# Side-chain changes in a minibinder against an Hsp90 activator homologue

The target is the Activator of Hsp90 ATPase homologue 1/2-like C-terminal domain-containing protein from a Chloroflexota bacterium.

Target sequence: MSNPKLEYQAYVRTTPGKLWDAITSPEQTRQYFYGLAVTSDWKPGASIKHLFPDGKSQVEGKVLEVEPGRKIVHTFATTGSTDGASRVTWEIQPMGAVTLLTLTHDDFDGETDTYRSVARGWNPVVSGLKTLLETGKPLEIPAPETAATG

Starting binder sequence: GKIKMRNISGFSPEKIKEKKGKYLLVIIFVLPLGKKAKVRVLIVDEDYEVLFENEEIVSKKEAKKFVREIKKDIKKELKKYGYDKKIQFPVF

This is the structural model for those sequences.
């Protein structure tokens, strides 16, 4: 099986600058990214960390590329996992009254546990980001009737 | 193994009671680690103040059942403090 690749798109009623701020501001990422504060200096070579509210890290990586207001590329490695690092690309395209977000996650070493987790995990993140930007309020997802994610 | 509400750093029944009238968020994260999985649970308020935290390593094949039991246990425990309708479980 070839190495998998994931792609998600959302048209968001926002500006490129506001979308950029929502991706790069820890105070905003907490509201749509599973409570995680995503923090980085946002320069090539800088670390990027996804922190639980108590400061422990869930995912870390390095920033590979930054085009302010347009594109971020960074690596993605789940803390404690033996899976190798993968690559995430955020792309912002102005489209008049809306802005198109394209999120790509690739460079997996096959169908790893990381791949399976993020394949389901990105949809609520993208949905929450869109809701936050369009309404100013977080997306509230009710408690599921069934148990664990799987 | 069940997650015990009273056995973690920072847990306080009084802090939970003091948040009466606010939403509590129950964040459950399952991190695959080969044949095992680390299950991490936090209860935070709307301002992300940590009221409860614990984690446990279980077998990967038992992780779904373990998360299901955690959700039941947390709902039951928080209901004792008046939280039966103001609990959110964000998707992970």
């Amino acid at each position: 099986m070839s190495n998998p690749k994931l792609e998600y798109q959302a048209y968001v009623r926002t500006t490129p600058g506001k979308l950029w701020d929502a991706i790069t501001s820890p105070e905003q990422t907490r509201q749509y990214f599973y409570g995680l504060a995503v923090t980085s200096d946002w320069k090539p070579g800088a670390s990027i960390k996804h922190l639980f509210p108590d400061g422990k890290s869930q995912v870390e990586g390095k920033v590979l590329e930054v085009e302010p207001g347009r594109k971020i590329v960074h690596t993605f490695a789940t803390t404690g996992s033996t899976d190798g690092a993968s690559r995430v690309t955020w792309e912002i395209q102005p489209m008049g009254a809306v802005t198109l977000l394209t999120l790509t996650h690739d460079d997996f070493d096959g169908e790893t546990d990381t791949y399976r987790s993020v394949a389901r995990g990105w949809n609520p993140v993208v949905s929450g980001l869109k809701t936050l930007l369009e309404t100013g309020k977080p997306l509230e997802i009710p408690a599921p009737e069934t148990a664990a994610t799987g | 193994g069940k997650i015990k509400m009273r056995n973690i750093s920072g847990f306080s029944p009084e802090k939970i009671k003091e948040k009466k009238g606010k939403y509590l968020l129950v964040i459950i994260f399952v991190l695959p680690l080969g044949k095992k999985a680390k299950v991490r649970v936090l209860i935070v308020d709307e301002d992300y103040e940590v009221l409860f935290e614990n984690e446990e390593i279980v077998s990967k094949k038992e992780a779904k059942k373990f998360v299901r039991e955690i959700k039941k246990d947390i709902k039951k425990e928080l209901k004792k403090y008046g939280y039966d309708k103001k609990i959110q479980f964000p998707v992970f």

All structures and effects on binding here are computational predictions, not measurements.

## The binder's second helix and central strands

Trial 1. What happens when the binder changes lysine 64 to leucine and phenylalanine 89 to isoleucine? The original residues rest against target Gly150 and Ala143, respectively.

Result: Predicted binding is about the same, so the starting design remains the incumbent, the best design so far. The binder shifts and both new side chains only graze the target, suggesting that neither original contact is essential.

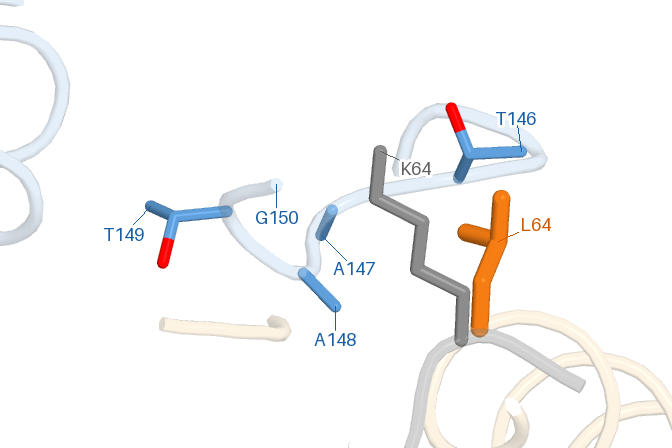
Lysine 64 to leucine, with the old side chain in gray, the new one in orange and target Thr146 through Gly150 in blue. These views use one predicted model apiece and draw its polar contacts as dashes; the text counts only contacts that most of the models share.

Trial 2. What about arginine 40 to lysine with leucine 42 to arginine? Both touch target Phe52, and Arg40 also forms a salt bridge with target Asp54, near the positive Lys56.

Result: The modelled interaction gets weaker, and the binder cannot be placed reliably. A charge at position 42 may suit the target's aromatic ring poorly, but the two changes are not separated.

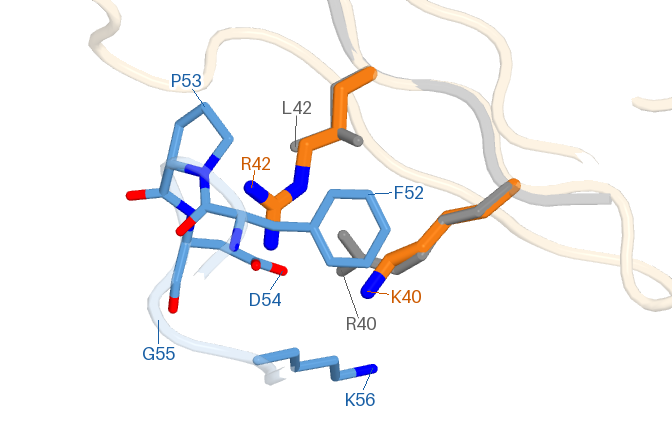
Leucine 42 to arginine and arginine 40 to lysine, overlaid on the incumbent's pose beside target Phe52 through Lys56.

Trial 3. How does the binder fare with leucine 42 to methionine, valine 50 to phenylalanine, lysine 64 to alanine and lysine 71 to arginine? Leu42 meets target Phe52, Val50 meets target Pro53 and Asp54, and Lys64 meets target Gly150. Lys71 has no consistent partner.

Result: It underperforms in silico, with no dependable binding geometry. Crowding by the larger ring at position 50 is one of several possible causes.

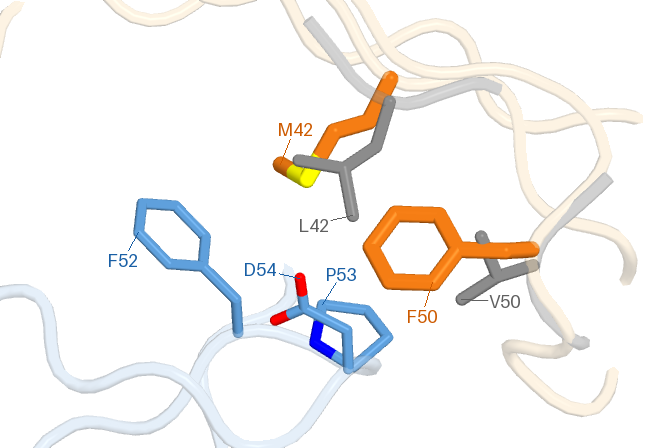
Leucine 42 to methionine and valine 50 to phenylalanine, with target Phe52, Pro53 and Asp54.

Trial 4. What follows from leucine 31 to asparagine and lysine 60 to arginine? Leu31 lies against target Thr78, while Lys60 makes a salt bridge with target Asp113.

Result: The pair is predicted to improve binding and is carried forward. Asn31 hydrogen-bonds to target Gln58, and Arg60 keeps the salt bridge despite lying near the target's positive Arg116. The binder shifts, bringing Leu42 against target Asp54 and losing contacts with target Gly80 and Gly35. Pairing two amides may supply the gain, though either change could contribute.

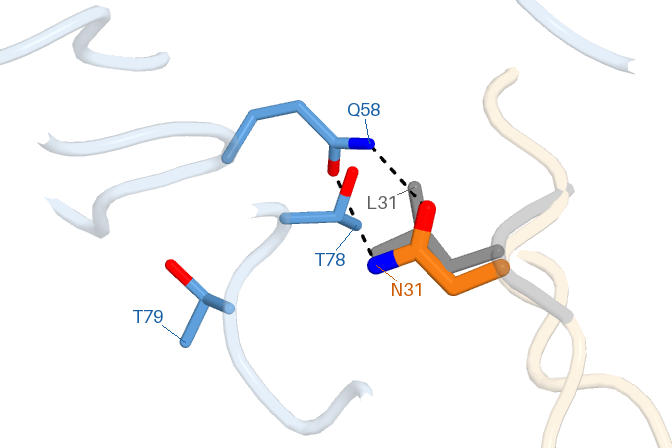
Leucine 31 to asparagine, with target Gln58, Thr78 and Thr79.

## Around target Tyr34, Phe52 and Pro53

Trial 5. What comes of valine 44 to alanine, glutamate 53 to asparagine, lysine 75 to leucine and phenylalanine 92 to threonine? Val44 touches target Pro53, Glu53 sits near the like-charged target Asp54, Lys75 brushes target Ala143 and Thr146, and Phe92 leans on target Tyr34.

Result: The modelled interaction holds about level, and the incumbent stays. Ala44, Asn53 and Thr92 scarcely reach the target, while Leu75 settles on target Ala143 and Leu42 gains target Pro53. Losses and gains may cancel.

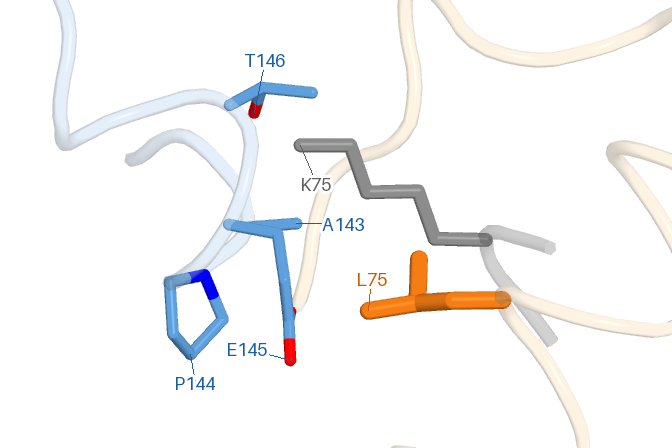
Lysine 75 to leucine, with target Ala143 through Thr146.

Trial 6. What does phenylalanine 29 to tyrosine do? This ring on the binder's first strand contacts target Tyr34, Leu36, Phe52 and Gln58.

Result: The change is predicted to impair binding. Tyr29 keeps target Leu36 and Phe52 but loses the other partners, suggesting that the added hydroxyl is hard to accommodate.

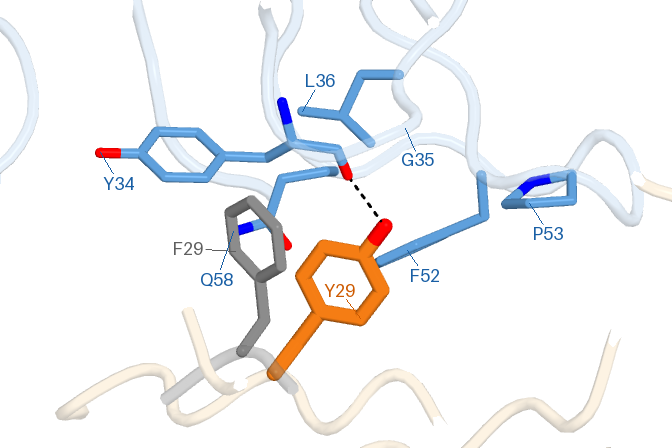
Phenylalanine 29 to tyrosine, with target Tyr34, Leu36, Phe52 and Gln58.

Trial 7. What is the effect of isoleucine 27 to leucine, on the same strand? Ile27 sits against target Pro53.

Result: The variant ties with the incumbent in silico and is not kept. Leu27 preserves the contact, and the binder shifts so that Leu33 regains target Gly80. Either branched hydrophobic shape seems adequate.

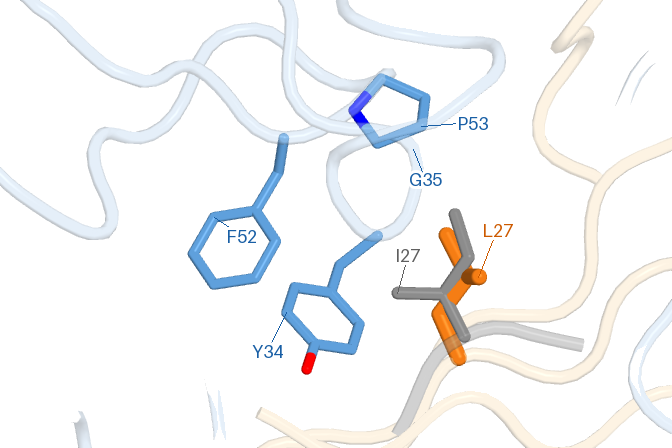
Isoleucine 27 to leucine, with target Tyr34, Phe52 and Pro53.

Trial 8. How does valine 50 to proline fare? Val50 lies in a binder loop against target Pro53 and Asp54.

Result: The modelled interaction weakens. Pro50 retains both partners and binder Glu53 gains a salt bridge to target Lys56, so the contacts do not explain the loss. Proline may restrict the loop's backbone unfavorably.

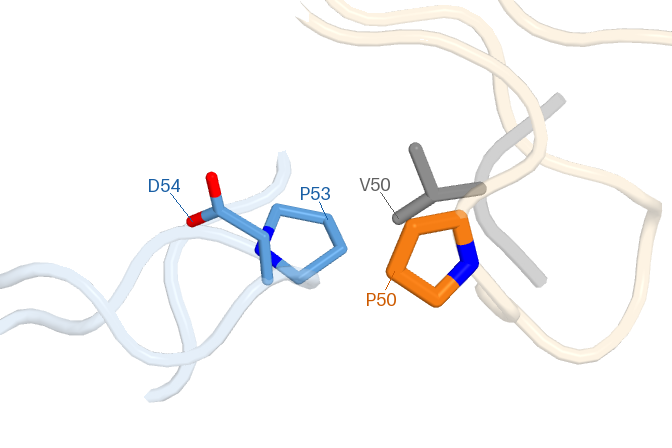
Valine 50 to proline, with target Pro53 and Asp54.

Trial 9. What happens with leucine 42 to arginine, tyrosine 48 to tryptophan, proline 90 to isoleucine and phenylalanine 92 to tyrosine? Leu42 touches target Phe52 and Asp54. Tyr48 rests on target Arg30 and hydrogen-bonds to its backbone, while Pro90 and Phe92 meet target Tyr34.

Result: The variant badly underperforms in silico, and its placement is uncertain. Arg42 again accompanies a loss, and tryptophan lacks tyrosine's hydroxyl, but no single cause is isolated.

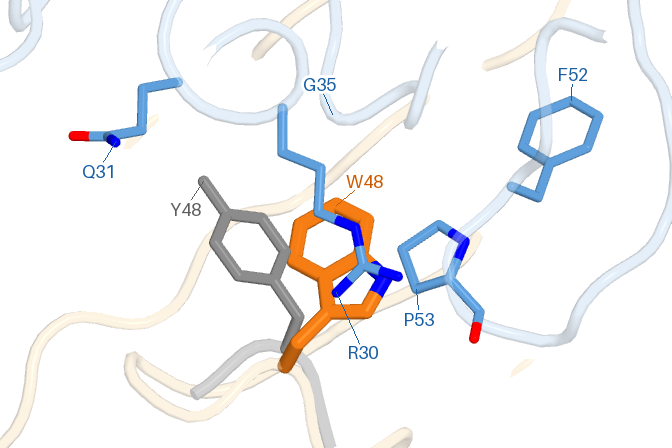
Tyrosine 48 to tryptophan, overlaid on the incumbent's pose beside target Arg30, Gln31 and Pro53.

Trial 10. What about glutamate 53 to phenylalanine? On the binder's third strand, Glu53 holds a negative charge near target Asp54.

Result: This change is predicted to impair binding severely, leaving no trustworthy pose. It removes a likely repulsion, so the bulky nonpolar ring is probably the difficulty beside a charged carboxylate.

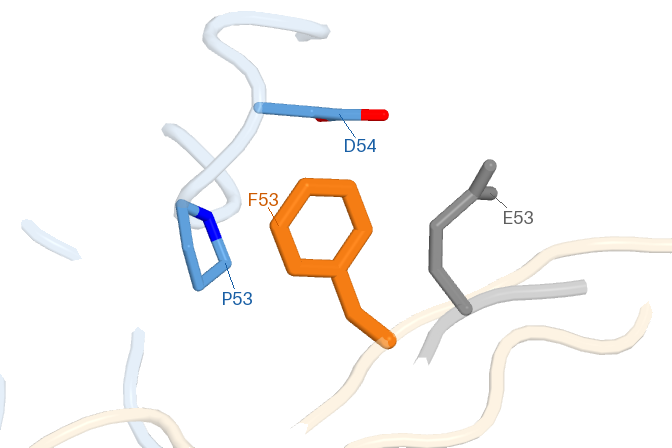
Glutamate 53 to phenylalanine, with target Pro53 and Asp54.

Trial 11. How does the binder respond to asparagine 31 to histidine, arginine 40 to tryptophan, lysine 85 to threonine and phenylalanine 92 to methionine? Asn31 hydrogen-bonds to target Gln58, and Arg40 touches target Phe52 and Lys56 while pairing with Asp54. Lys85 has no stable contact, and Phe92 meets target Tyr34.

Result: The modelled interaction becomes far weaker, and new contacts cannot be assigned. Rings at positions 31 and 40 may disrupt the polar pairings, although the other changes could also matter.

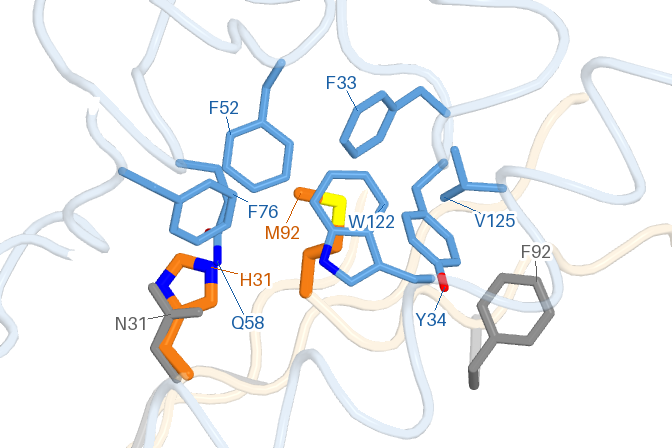
Phenylalanine 92 to methionine and asparagine 31 to histidine, overlaid on the incumbent's pose near target Tyr34, Phe52 and Gln58.

Trial 12. What follows from phenylalanine 29 to glutamine, asparagine 31 to glutamine, proline 32 to asparagine and tyrosine 48 to arginine? Phe29 contacts target Tyr34, Leu36, Phe52 and Gln58. The others engage target Gln58, Asp113 and Arg30, respectively.

Result: The combination underperforms by a wide margin in silico and finds no clear position on the target. Disturbing so much of the interface at once may be responsible.

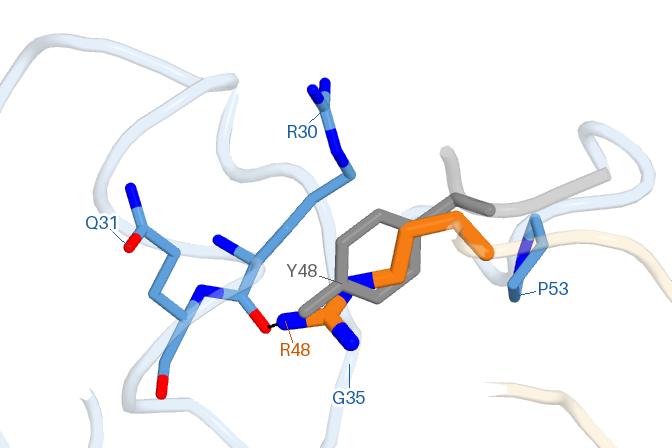
Tyrosine 48 to arginine, with target Arg30, Gln31, Gly35 and Pro53.

## The binder's fourth strand and the rest of its strand surface

Trial 13. What does proline 90 to valine do? Pro90 lies in the binder's fourth strand, against target Tyr34.

Result: It is predicted to improve binding greatly, and this design becomes the incumbent. Val90 keeps the contact, and binder Phe92 gains target Ser117. Valine favors strand geometry and restores a backbone NH, so it may support this part of the binding face better.

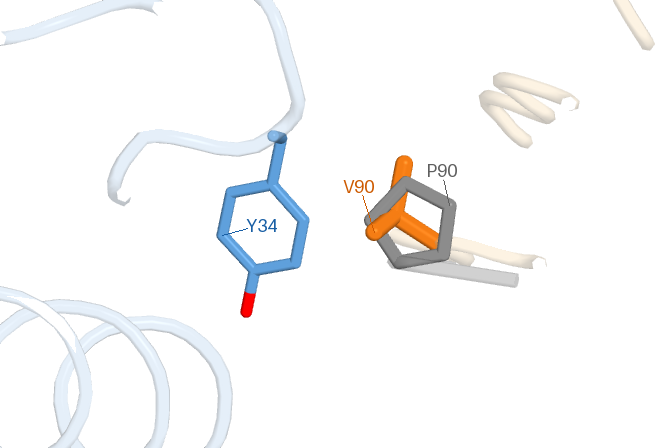
Proline 90 to valine, with target Tyr34.

Trial 14. What comes of asparagine 7 to valine, phenylalanine 29 to asparagine, glutamate 53 to serine and glutamate 77 to glutamine? Phe29 touches target Tyr34, Leu36, Phe52 and Gln58, and Glu53 lies near target Asp54. Neither Asn7 nor Glu77 has a lasting target contact.

Result: The variant outperforms the incumbent in silico and replaces it. Ser53 hydrogen-bonds to target Asp54, and Asn29 touches only target Phe52. In the shifted pose, binder Phe92 gains target Leu36 and Phe52, and binder Lys86 forms a salt bridge with target Glu140. Arg40 loses its salt bridge, and Tyr48 leaves target Pro53. Relieved repulsion may help, as may Phe92 taking over from the removed ring, but the credit cannot be divided.

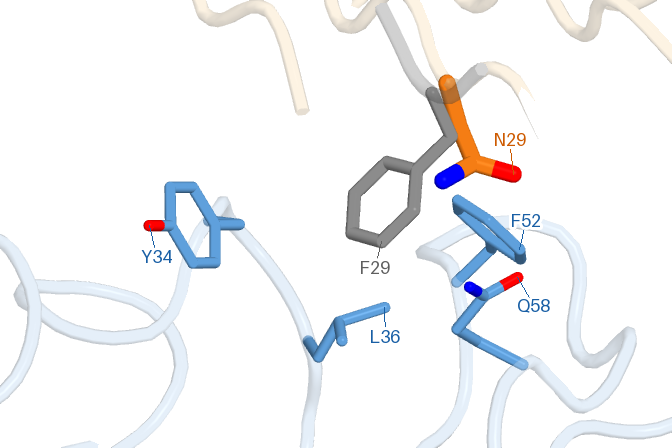
Phenylalanine 29 to asparagine, with target Tyr34, Leu36, Phe52 and Gln58.

Trial 15. What about leucine 33 to glutamine with phenylalanine 92 to leucine? Leu33 skims target Gly80, while Phe92 now lies against target Tyr34, Leu36, Phe52 and Gln58.

Result: The modelled interaction gets weaker. Leu92 keeps only target Tyr34 and Leu36, Gln33 finds no regular partner, and binder Pro32 leaves target Asp113. Although Arg40 recovers its salt bridge, the lost packing probably outweighs it.

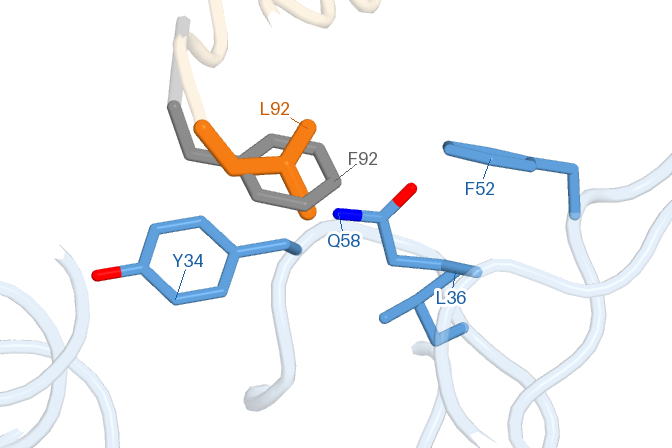
Phenylalanine 92 to leucine, with target Tyr34, Leu36, Phe52 and Gln58.

Trial 16. What is the effect of leucine 42 to valine? From the binder's second strand, Leu42 spans target Phe52, Pro53 and Asp54.

Result: Predicted binding hardly moves, and Leu42 stays. Val42 still reaches target Phe52 and Pro53, which seems sufficient. Arg40 pairs with target Asp54 again, and Asn31 switches its hydrogen bond from target Gln58 to the backbone of Thr79.

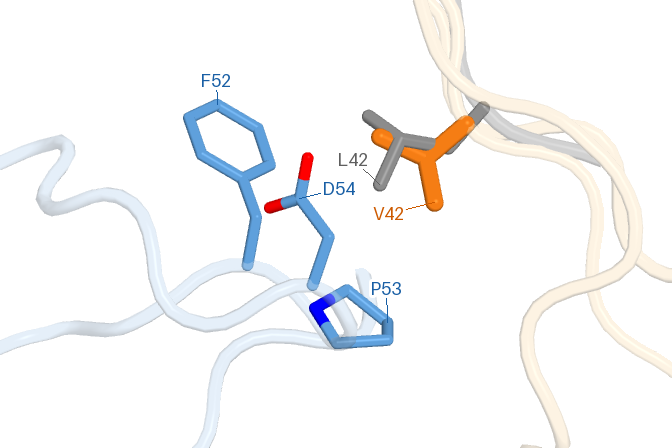
Leucine 42 to valine, with target Phe52, Pro53 and Asp54.

Trial 17. How do lysine 65 to glutamate and glutamine 88 to arginine fare? Lys65, in the second helix, has no persistent target contact, and Gln88 rests against target Glu140.

Result: The modelled interaction is essentially unchanged, so the incumbent stands. Arg88 touches target Glu140 without forming a salt bridge, which may be why the opposite charge brings no evident gain.

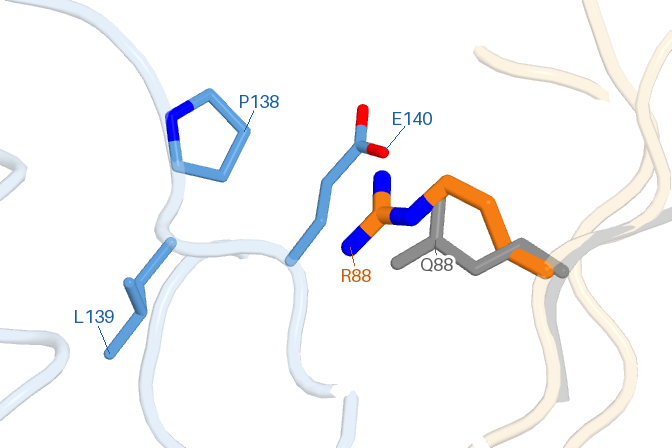
Glutamine 88 to arginine, with target Pro138, Leu139 and Glu140.

Trial 18. What happens with proline 32 to histidine, arginine 40 to asparagine, leucine 42 to valine and phenylalanine 92 to leucine? Pro32 meets target Asp113, and Arg40 touches target Phe52 and hydrogen-bonds to the Ser57 backbone. Leu42 covers target Phe52 through Asp54, and Phe92 contacts target Tyr34, Leu36, Phe52 and Gln58.

Result: These changes are predicted to impair binding sharply. His32 and Asn40 make only glancing contact, Val42 keeps just target Pro53, and Leu92 just target Tyr34. Since Val42 alone is tolerated, the combined retreat from target Phe52 is a plausible cause.

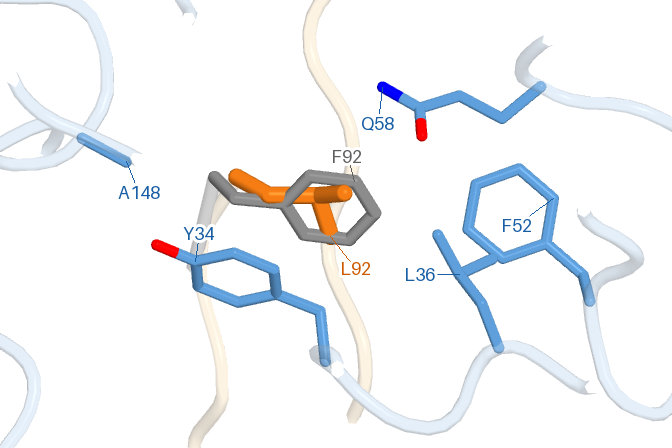
Phenylalanine 92 to leucine, with target Tyr34, Leu36, Phe52, Gln58 and Ala148.

## The whole interface

The best design comes from trial 14 and far outperforms the start in silico. It carries Asn31 and Arg60 from trial 4, Val90 from trial 13, and Val7, Asn29, Ser53 and Gln77 from trial 14.

Final binder sequence: GKIKMRVISGFSPEKIKEKKGKYLLVIINVNPLGKKAKVRVLIVDEDYEVLFSNEEIVSRKEAKKFVREIKKDIKKQLKKYGYDKKIQFVVF

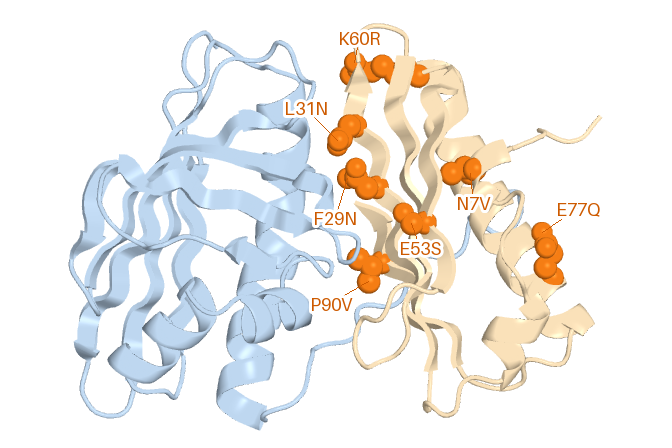
The final complex, with the target in pale blue, the binder in pale orange and side chains that differ from the start as orange spheres.

The predictions favor hydrophobic coverage of target Tyr34, Leu36, Phe52 and Pro53. On the binder, valine in place of proline at 90 has the clearest support. Phenylalanine appears to suit 92, especially once 29 is small. Branched aliphatic residues serve elsewhere: isoleucine or leucine at 27, leucine or valine at 42, and valine at 50.

Around that patch, the favored design pairs binder Asn31 with target Gln58, Ser53 with target Asp54, and Arg60 with target Asp113, although each arrives alongside other changes. It also retains binder Arg40 and Tyr48, which hydrogen-bond to the target's backbone.

Single changes argue against tyrosine at binder position 29, proline at 50 and especially phenylalanine at 53. Less directly, the predictions disfavor arginine at 42 and shortening several of the side chains that surround target Phe52 at once.